# Substitutions in a minibinder against an IS200/IS605 family transposase

The target is an IS200/IS605 family transposase.

Target sequence: MKTELIASSHAVGESNYHLQLTPAYRRDIFRDPLVAELTIAYMAEKLIKHKVILTGYGYGPDHMHLFVSNVRYVSEIKLVQQIKGFSSYMMRKGHRYMFDDKLWGKKFWSEGHFYRSVGAVTKESMQWYVTEGQKKHWQKKPRRKKRLQAKVKVQRHKQEGD

Starting binder: MSELSKRSLEAAADKGSRGAFFFLAQRFLKEGELTREDIEDALDEVGVSKKFRKTVLRAVDRYEENGDDFQFAAMEEIE

Predicted structure:
């Protein structure tokens, strides 16, 4: 499982956050990269509306990381409420068939989220934050070493050039 | 070139989600998963408005010309 980090070259000042979100019941719906990418895309719709820059993101089978900046026109809590609400609505309304074998019912996201304020982000520091967050989140199991790495999109690159 | 990638673009266009479409289009172009032609085909398949099509293709042009991220073009369009 591999986290694919996408970074913007746009320089942005203060109010940067690392967010972690988990599907309801910790279902591994993001094992399908299209489910993850659509979910992130709908969250980006709301980020753009609030002039929040998505500076990077990644996902593992049962969780998702976002790095956002320019969070100045809306509180972090309200931003997360809106990106979770909109992505849940759009995914359940239009794409339920893609994940309903693993997650059915009314909930898409677990309650709450992890967040922390971060400084300037690079691709390397984003990877560090993702790795450290996964360690803290999964530390209660002795054999979690295989789960330290959030993996994503690696398999989609194998078709390049067709 | 993934049929599933094309389906996700078509889904975003069908829902009228301009930002989601921009985000997916940029990602699939950067990865070489889809071509510009694939993005045009997705827009045609859904039959989006002329304005939405024009806006998307301007963002693709800016990306191809000087590497601009689609999200910035999308922000300019909602202002």
């Amino acid at each position: 499982m591999k986290t694919e980090l996408i970074a913007s070259s746009h320089a942005v000042g203060e109010s940067n956050y690392h967010l972690q979100l988990t599907p309801a019941y910790r279902r591994d719906i993001f094992r399908d990269p299209l489910v993850a990418e659509l979910t992130i895309a709908y969250m980006a719709e709301k980020l753009i509306k609030h002039k929040v820059i998505l500076t990077g993101y990644g996902y593992g089978p049962d969780h998702m990381h976002l790095f956002v900046s320019n969070v100045r026109y809306v509180s972090e809590i309200k931003l997360v409420q809106q990106i979770k609400g909109f992505s849940s609505y759009m995914m359940r309304k239009g794409h339920r068939y893609m994940f309903d074998d693993k997650l059915w019912g009314k909930k898409f996201w677990s309650e709450g989220h992890f967040y922390r304020s971060v400084g300037a982000v690079t691709k390397e520091s984003m990877q560090w934050y993702v790795t450290e967050g996964q360690k803290k989140h999964w530390q209660k199991k002795p054999r979690r070493k295989k789960r330290l790495q959030a993996k994503v999109k690696v398999q989609r690159h194998k078709q390049e050039g067709d | 070139m993934s049929e599933l990638s094309k389906r996700s673009l078509e889904a975003a266009a069908d829902k009228g989600s301009r930002g989601a479409f921009f985000f997916l289009a940029q990602r699939f172009l950067k990865e070489g998963e889809l071509t510009r032609e694939d993005i045009e085909d997705a827009l045609d398949e859904v039959g989006v408005s002329k304005k939405f099509r024009k806006t998307v293709l301007r963002a693709v042009d800016r990306y191809e010309e000087n590497g601009d991220d689609f999200q910035f073009a999308a922000m300019e369009e909602i202002e």

All structures and effects described here come from computation, and none was measured by experiment.

## 1. L24Y+F72M

The binder's Leu24, in helix 2, rests against target Ala41, while its Phe72, in helix 5, meets target His10 and Ile53. Is predicted binding gained or reduced with L24Y+F72M?

Greatly reduced, so the starting binder remains the working design. The mutant cannot be placed reliably on the target. Tyrosine may be too bulky beside Ala41, but either substitution could be responsible.

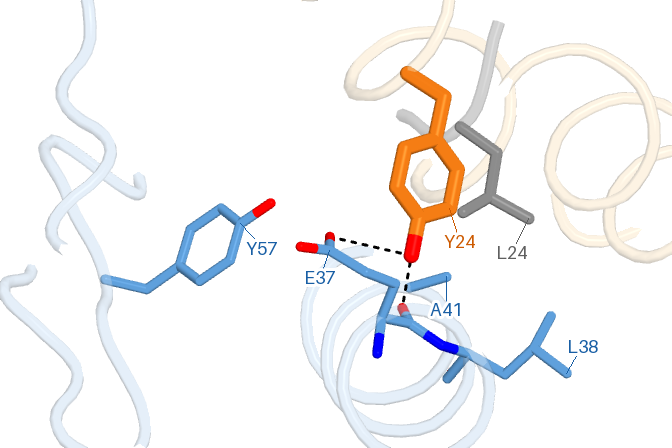
L24Y near target Glu37, Leu38, Ala41 and Tyr57, with the old side chain gray, the new one orange and target residues blue. Each close-up shows one of several predicted models, with close polar atoms joined by dashes; the text counts only contacts that most of the models share.

## 2. S17G+G19A

The binder's loop residue Ser17 touches target Tyr42 and hydrogen-bonds to target Glu45, as does the backbone of Gly19 in helix 2. If we introduce S17G+G19A, should we expect improvement?

No, expect no meaningful change, and neither substitution is kept. The binder shifts: Gly17 only grazes target Tyr42 and Met90, Ala19 leans on Glu45, and binder Arg7 reaches target Leu34. The new contacts may offset the lost hydrogen bonds.

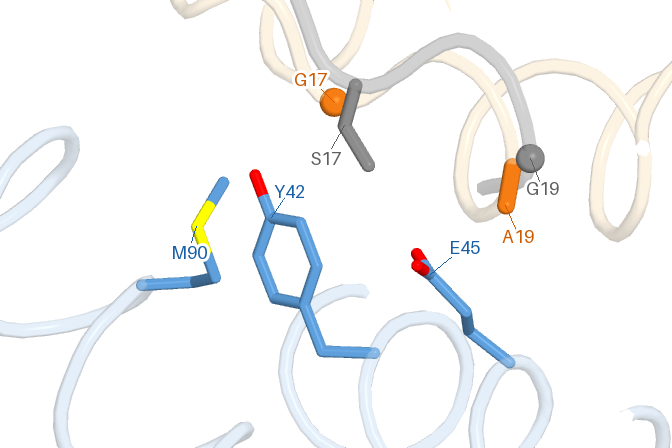
S17G+G19A near target Tyr42, Glu45 and Met90, with the old binder overlaid on the new pose.

## 3. A20L+M75E

In binder helix 2, Ala20 nestles against target Ala41 and Tyr42, its backbone bonding to Glu45. Binder Met75, in helix 5, covers target Ile48 and Ile53. Should A20L+M75E be considered a downgrade from the working design?

Yes, a large predicted downgrade, and it is dropped. No dependable binding arrangement emerges. Leucine could crowd a tight spot, and glutamate would bring charge to a hydrophobic patch, but their effects cannot be separated.

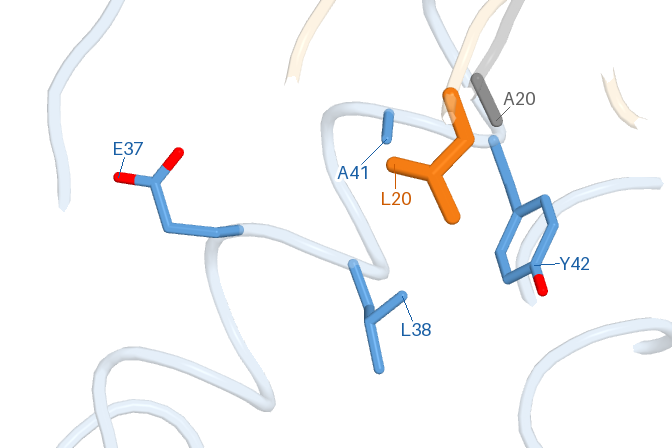
A20L near target Glu37, Leu38, Ala41 and Tyr42, with the mutant overlaid on the earlier design's pose.

## 4. L24Y+E33Q

Binder Leu24 contacts target Ala41, whereas Glu33, in a binder loop, has no consistent partner on the target. Does L24Y+E33Q raise or lower predicted binding?

It lowers it, and the working design stands. The mutant's placement is uncertain. Since Glu33 lies outside the interface, the tyrosine is the likelier cause.

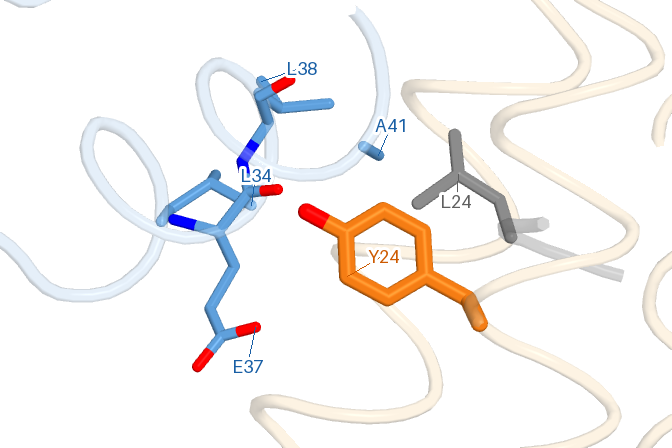
L24Y near target Leu34, Glu37, Leu38 and Ala41.

## 5. A12Y+F23Q

Ala12, in binder helix 1, brushes target Tyr42. Phe23, in helix 2, sits among target Ile40, Ala41, Ala44, Leu54 and Tyr57. Should we expect A12Y+F23Q to improve the binder?

No, expect a steep decline, so both are discarded. The complex cannot be modelled with confidence. Polar glutamine is probably a poor replacement for a ring in this hydrophobic pocket, though the added bulk of Tyr12 may also hurt.

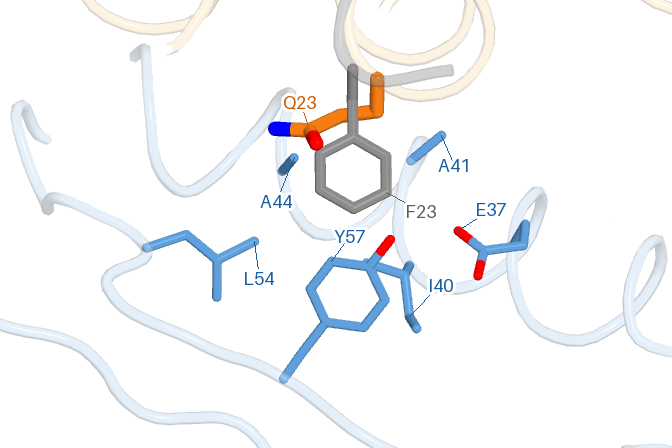
F23Q near target Glu37, Ile40, Ala41, Ala44, Leu54 and Tyr57.

## 6. L24Y

Here only binder Leu24, the neighbor of target Ala41, changes. Is L24Y by itself a downgrade?

Yes, a predicted downgrade, and leucine stays. Tyrosine alone is enough to leave the binder's position uncertain, probably because its long, rigid side chain fits poorly against the target helix. The decline resembles that of mutant 4, while the steeper one in mutant 1 suggests that F72M added a cost there.

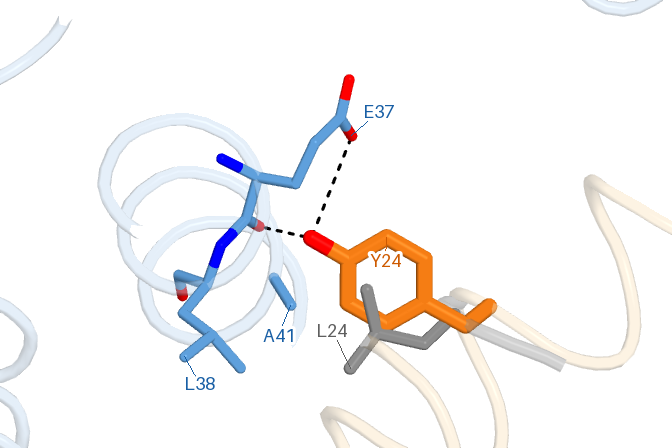
L24Y near target Glu37, Leu38 and Ala41.

## 7. S17N

Binder Ser17 touches target Tyr42 and hydrogen-bonds to Glu45. Is predicted binding gained or reduced with S17N?

Neither; it is about the same, and the mutant is set aside. Although the binder moves, Asn17 keeps the hydrogen bond and lies against both target residues. One neutral polar side chain apparently does the job of the other.

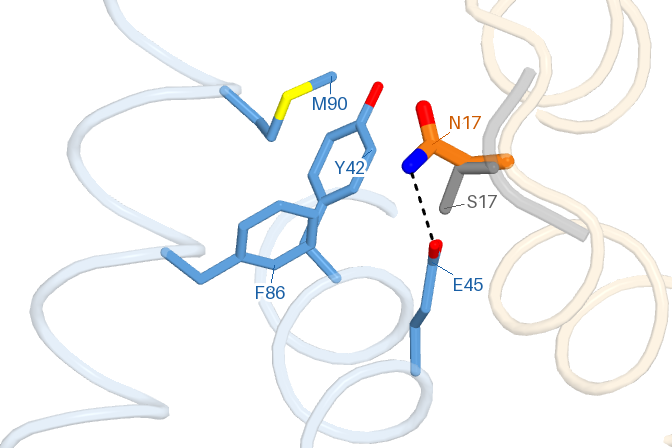
S17N near target Tyr42, Glu45, Phe86 and Met90.

## 8. R7N+F23I

Arg7, in binder helix 1, lightly touches target Tyr97, and Phe23 fills the pocket running from target Ile40 to Tyr57. If we introduce R7N+F23I, should we expect improvement?

No, expect a decline, which leaves the working design unchanged. In the altered arrangement, Asn7 has no lasting contact and Ile23 reaches only target Ala41. Isoleucine is hydrophobic but seems too short to span the pocket, although R7N may share the blame.

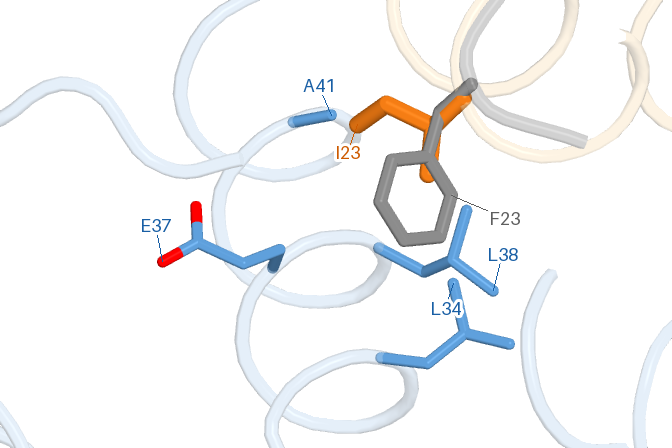
F23I near target Leu34, Glu37, Leu38 and Ala41, with the old binder overlaid on the new pose.

## 9. A20W+F28Y

Binder Ala20 lies close against target Ala41 and Tyr42, and Phe28, also in helix 2, skims target Leu34. Does A20W+F28Y count as a downgrade?

Yes, a severe predicted downgrade, and neither is retained. No trustworthy complex is found. As with leucine in mutant 3, a larger residue at position 20 plausibly holds the helices apart, though both mutants carry a second substitution.

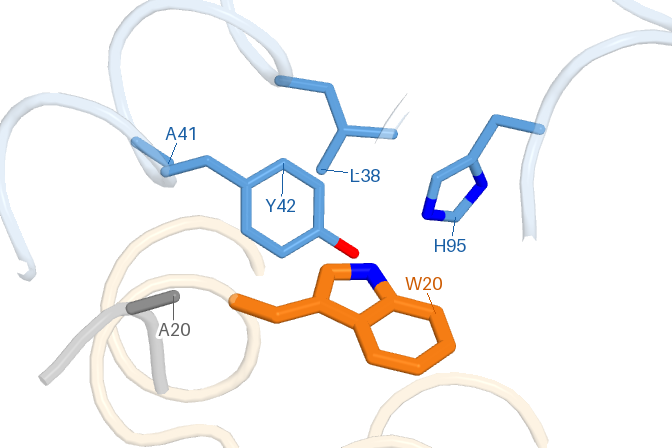
A20W near target Leu38, Ala41, Tyr42 and His95.

## 10. S17A

The binder's Ser17 meets target Tyr42 and offers its hydroxyl to Glu45. Does predicted binding rise or fall with S17A?

It rises greatly, and this mutant becomes the working design. Ala17 gives up the hydrogen bond but stays against Tyr42. The binder resettles, bringing its Leu4 against target Glu37 and its Arg7 against target Leu34.

A methyl group may suit the aromatic ring better than polar serine or asparagine, while offering surface that glycine lacks. An exposed hydrogen bond often adds little, because water can satisfy the same groups.

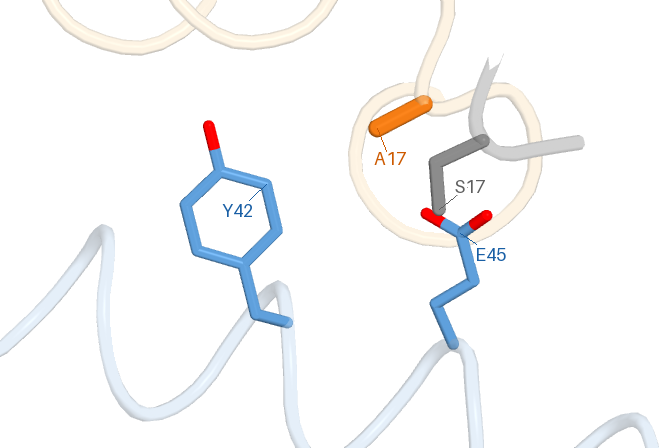
S17A near target Tyr42 and Glu45.

## 11. A17E

The binder's new Ala17 rests on target Tyr42. Should we expect A17E to bring an improvement?

No, expect a sharp decline, so alanine stays. Glu17 finds no stable partner and the binder is displaced. Its Gly19 backbone regains a bond to target Glu45, but Leu4 leaves target Glu37 and Ser8 leaves target Leu38. Repulsion between the new glutamate and Glu45 is a plausible cause.

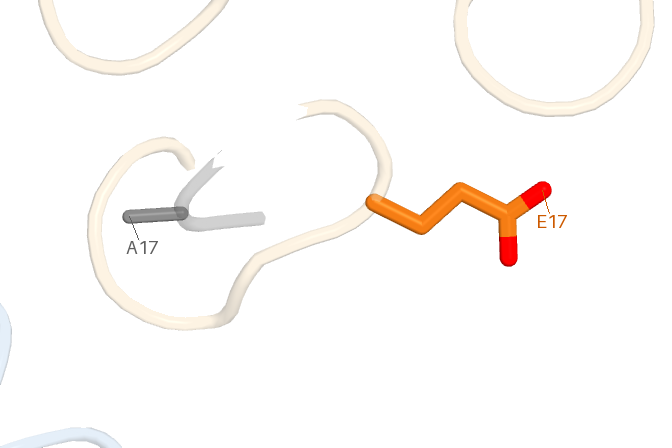
A17E, with the old binder overlaid on the new pose and no target residue close enough to draw.

## 12. F23L+E79Q

Binder Phe23 occupies the hydrophobic pocket, and the terminal Glu79 forms a salt bridge with target Lys51. Should F23L+E79Q be considered a downgrade?

Yes, a major predicted downgrade, and it is not carried forward. The binder shifts, Leu23 retains only target Ala44, and Gln79 loses the salt bridge. The Gly19 backbone bond to target Glu45 returns but does not compensate. An underfilled pocket and the missing charge pair could both contribute.

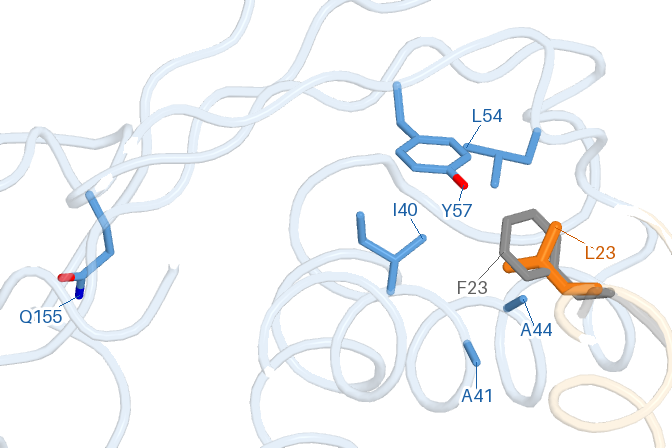
F23L near target Ile40, Ala41, Ala44, Leu54, Tyr57 and Gln155.

## 13. D69N+F72Y

In binder helix 5, Asp69 makes no regular target contact, and Phe72 now only grazes target Ile53. Is predicted binding gained or reduced with D69N+F72Y?

Neither; it is essentially unchanged, and the working design stays. The binder repositions, with neither new residue consistently engaging the target. These positions probably contribute little in this arrangement.

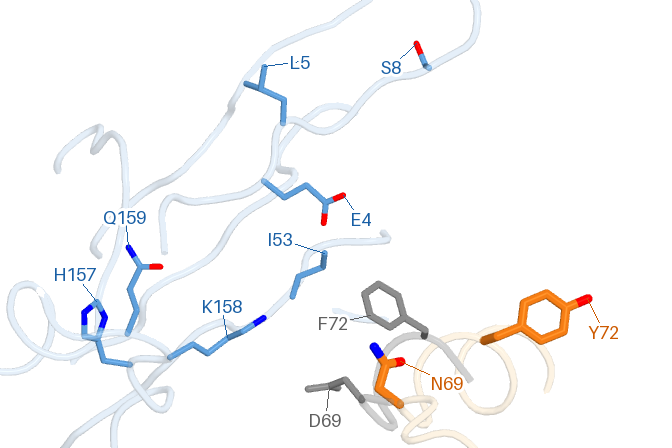
D69N+F72Y near target Glu4, Leu5, Ser8, Ile53, His157, Lys158 and Gln159.

## 14. G19K+F72I

Binder Gly19 sits just within reach of target Glu45 and Ile48, as Phe72 does of target Ile53. If we introduce G19K+F72I, should we expect improvement?

No, expect a decline, and both are dropped. Lys19 lies against Glu45 without forming a salt bridge, Ile72 loses touch with the target, and binder Leu24 moves onto target Glu37. The lysine's bulk may disturb the fit, but F72I cannot be ruled out.

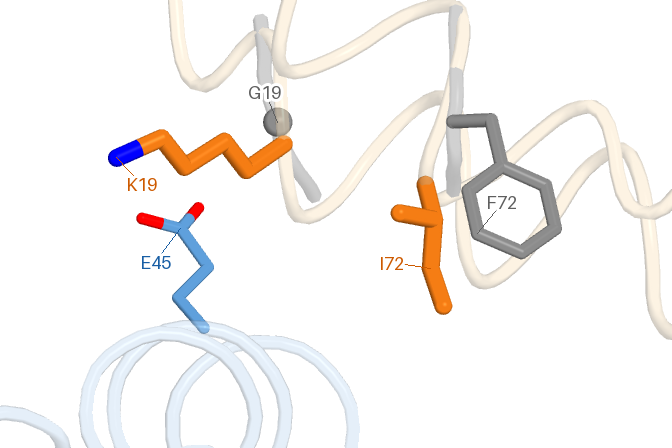
G19K+F72I near target Glu45, with the old binder overlaid on the new pose.

## 15. K30R+D69E

Lys30, in binder helix 2, brushes target Arg156, His157 and Lys158, while Asp69 has no steady partner. Is K30R+D69E a downgrade from the working design?

No, a predicted upgrade, and both substitutions are kept. Each preserves its charge, and neither new side chain holds onto the target. As the binder adjusts, its Gly19 backbone bonds to target Glu45 and its Ser8 leaves target Leu38. That bond also appeared in poorer mutants, so the contacts do not explain the gain, and neither substitution can be credited alone.

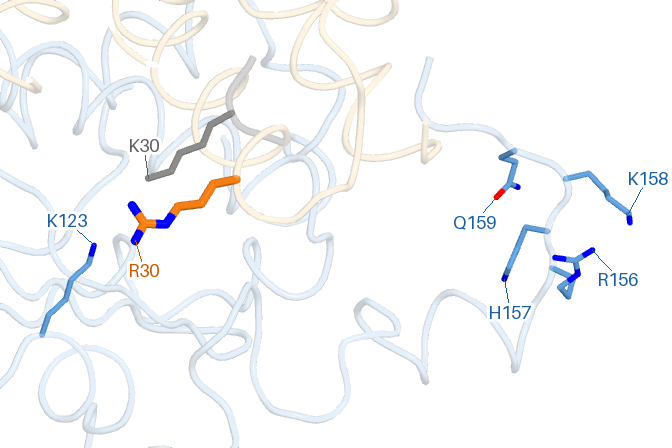
K30R near target Lys123, Arg156, His157, Lys158 and Gln159.

## The resulting design

The best design carries S17A+K30R+D69E. It has a confidently modelled interface and is predicted to bind far better than the starting binder.

Final sequence: MSELSKRSLEAAADKGARGAFFFLAQRFLREGELTREDIEDALDEVGVSKKFRKTVLRAVDRYEENGDEFQFAAMEEIE

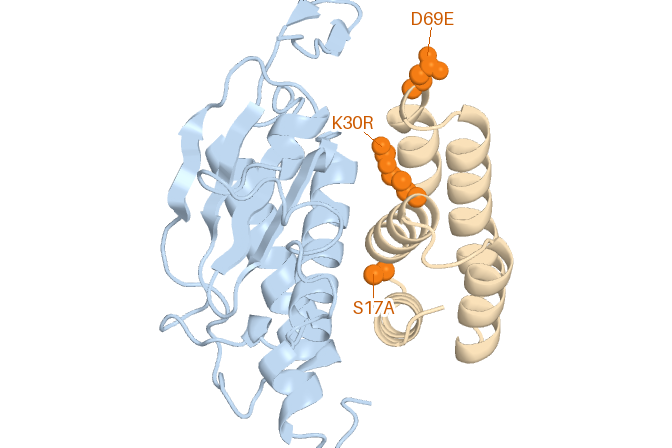
The whole final complex, with the target pale blue, the binder pale orange and side chains that differ from the start as orange spheres.

## What this target wants

The predictions favor a close fit between binder helix 2 and the target helix bearing Ala41. They support Phe23 in the hydrophobic pocket, Leu24 beside Ala41, and small residues at positions 19 and 20, whose backbones bond to target Glu45. In the preceding loop, alanine is the preferred residue tested at position 17, against target Tyr42.

Around this modelled core, binder Arg27 forms a salt bridge with target Glu37 and a hydrogen bond with Tyr57, although it was never varied. Binder Leu4, Arg7 and Ala11 cover the target's Leu34 and Leu38 surface, and hydrophobic Met75 meets target Ile48.

The predictions argue most directly against glutamate at binder position 17 and tyrosine at 24. Paired substitutions also caution, less conclusively, against bulk at 19 or 20, smaller or polar replacements for Phe23, negative charge at 75, and loss of the charge at 79.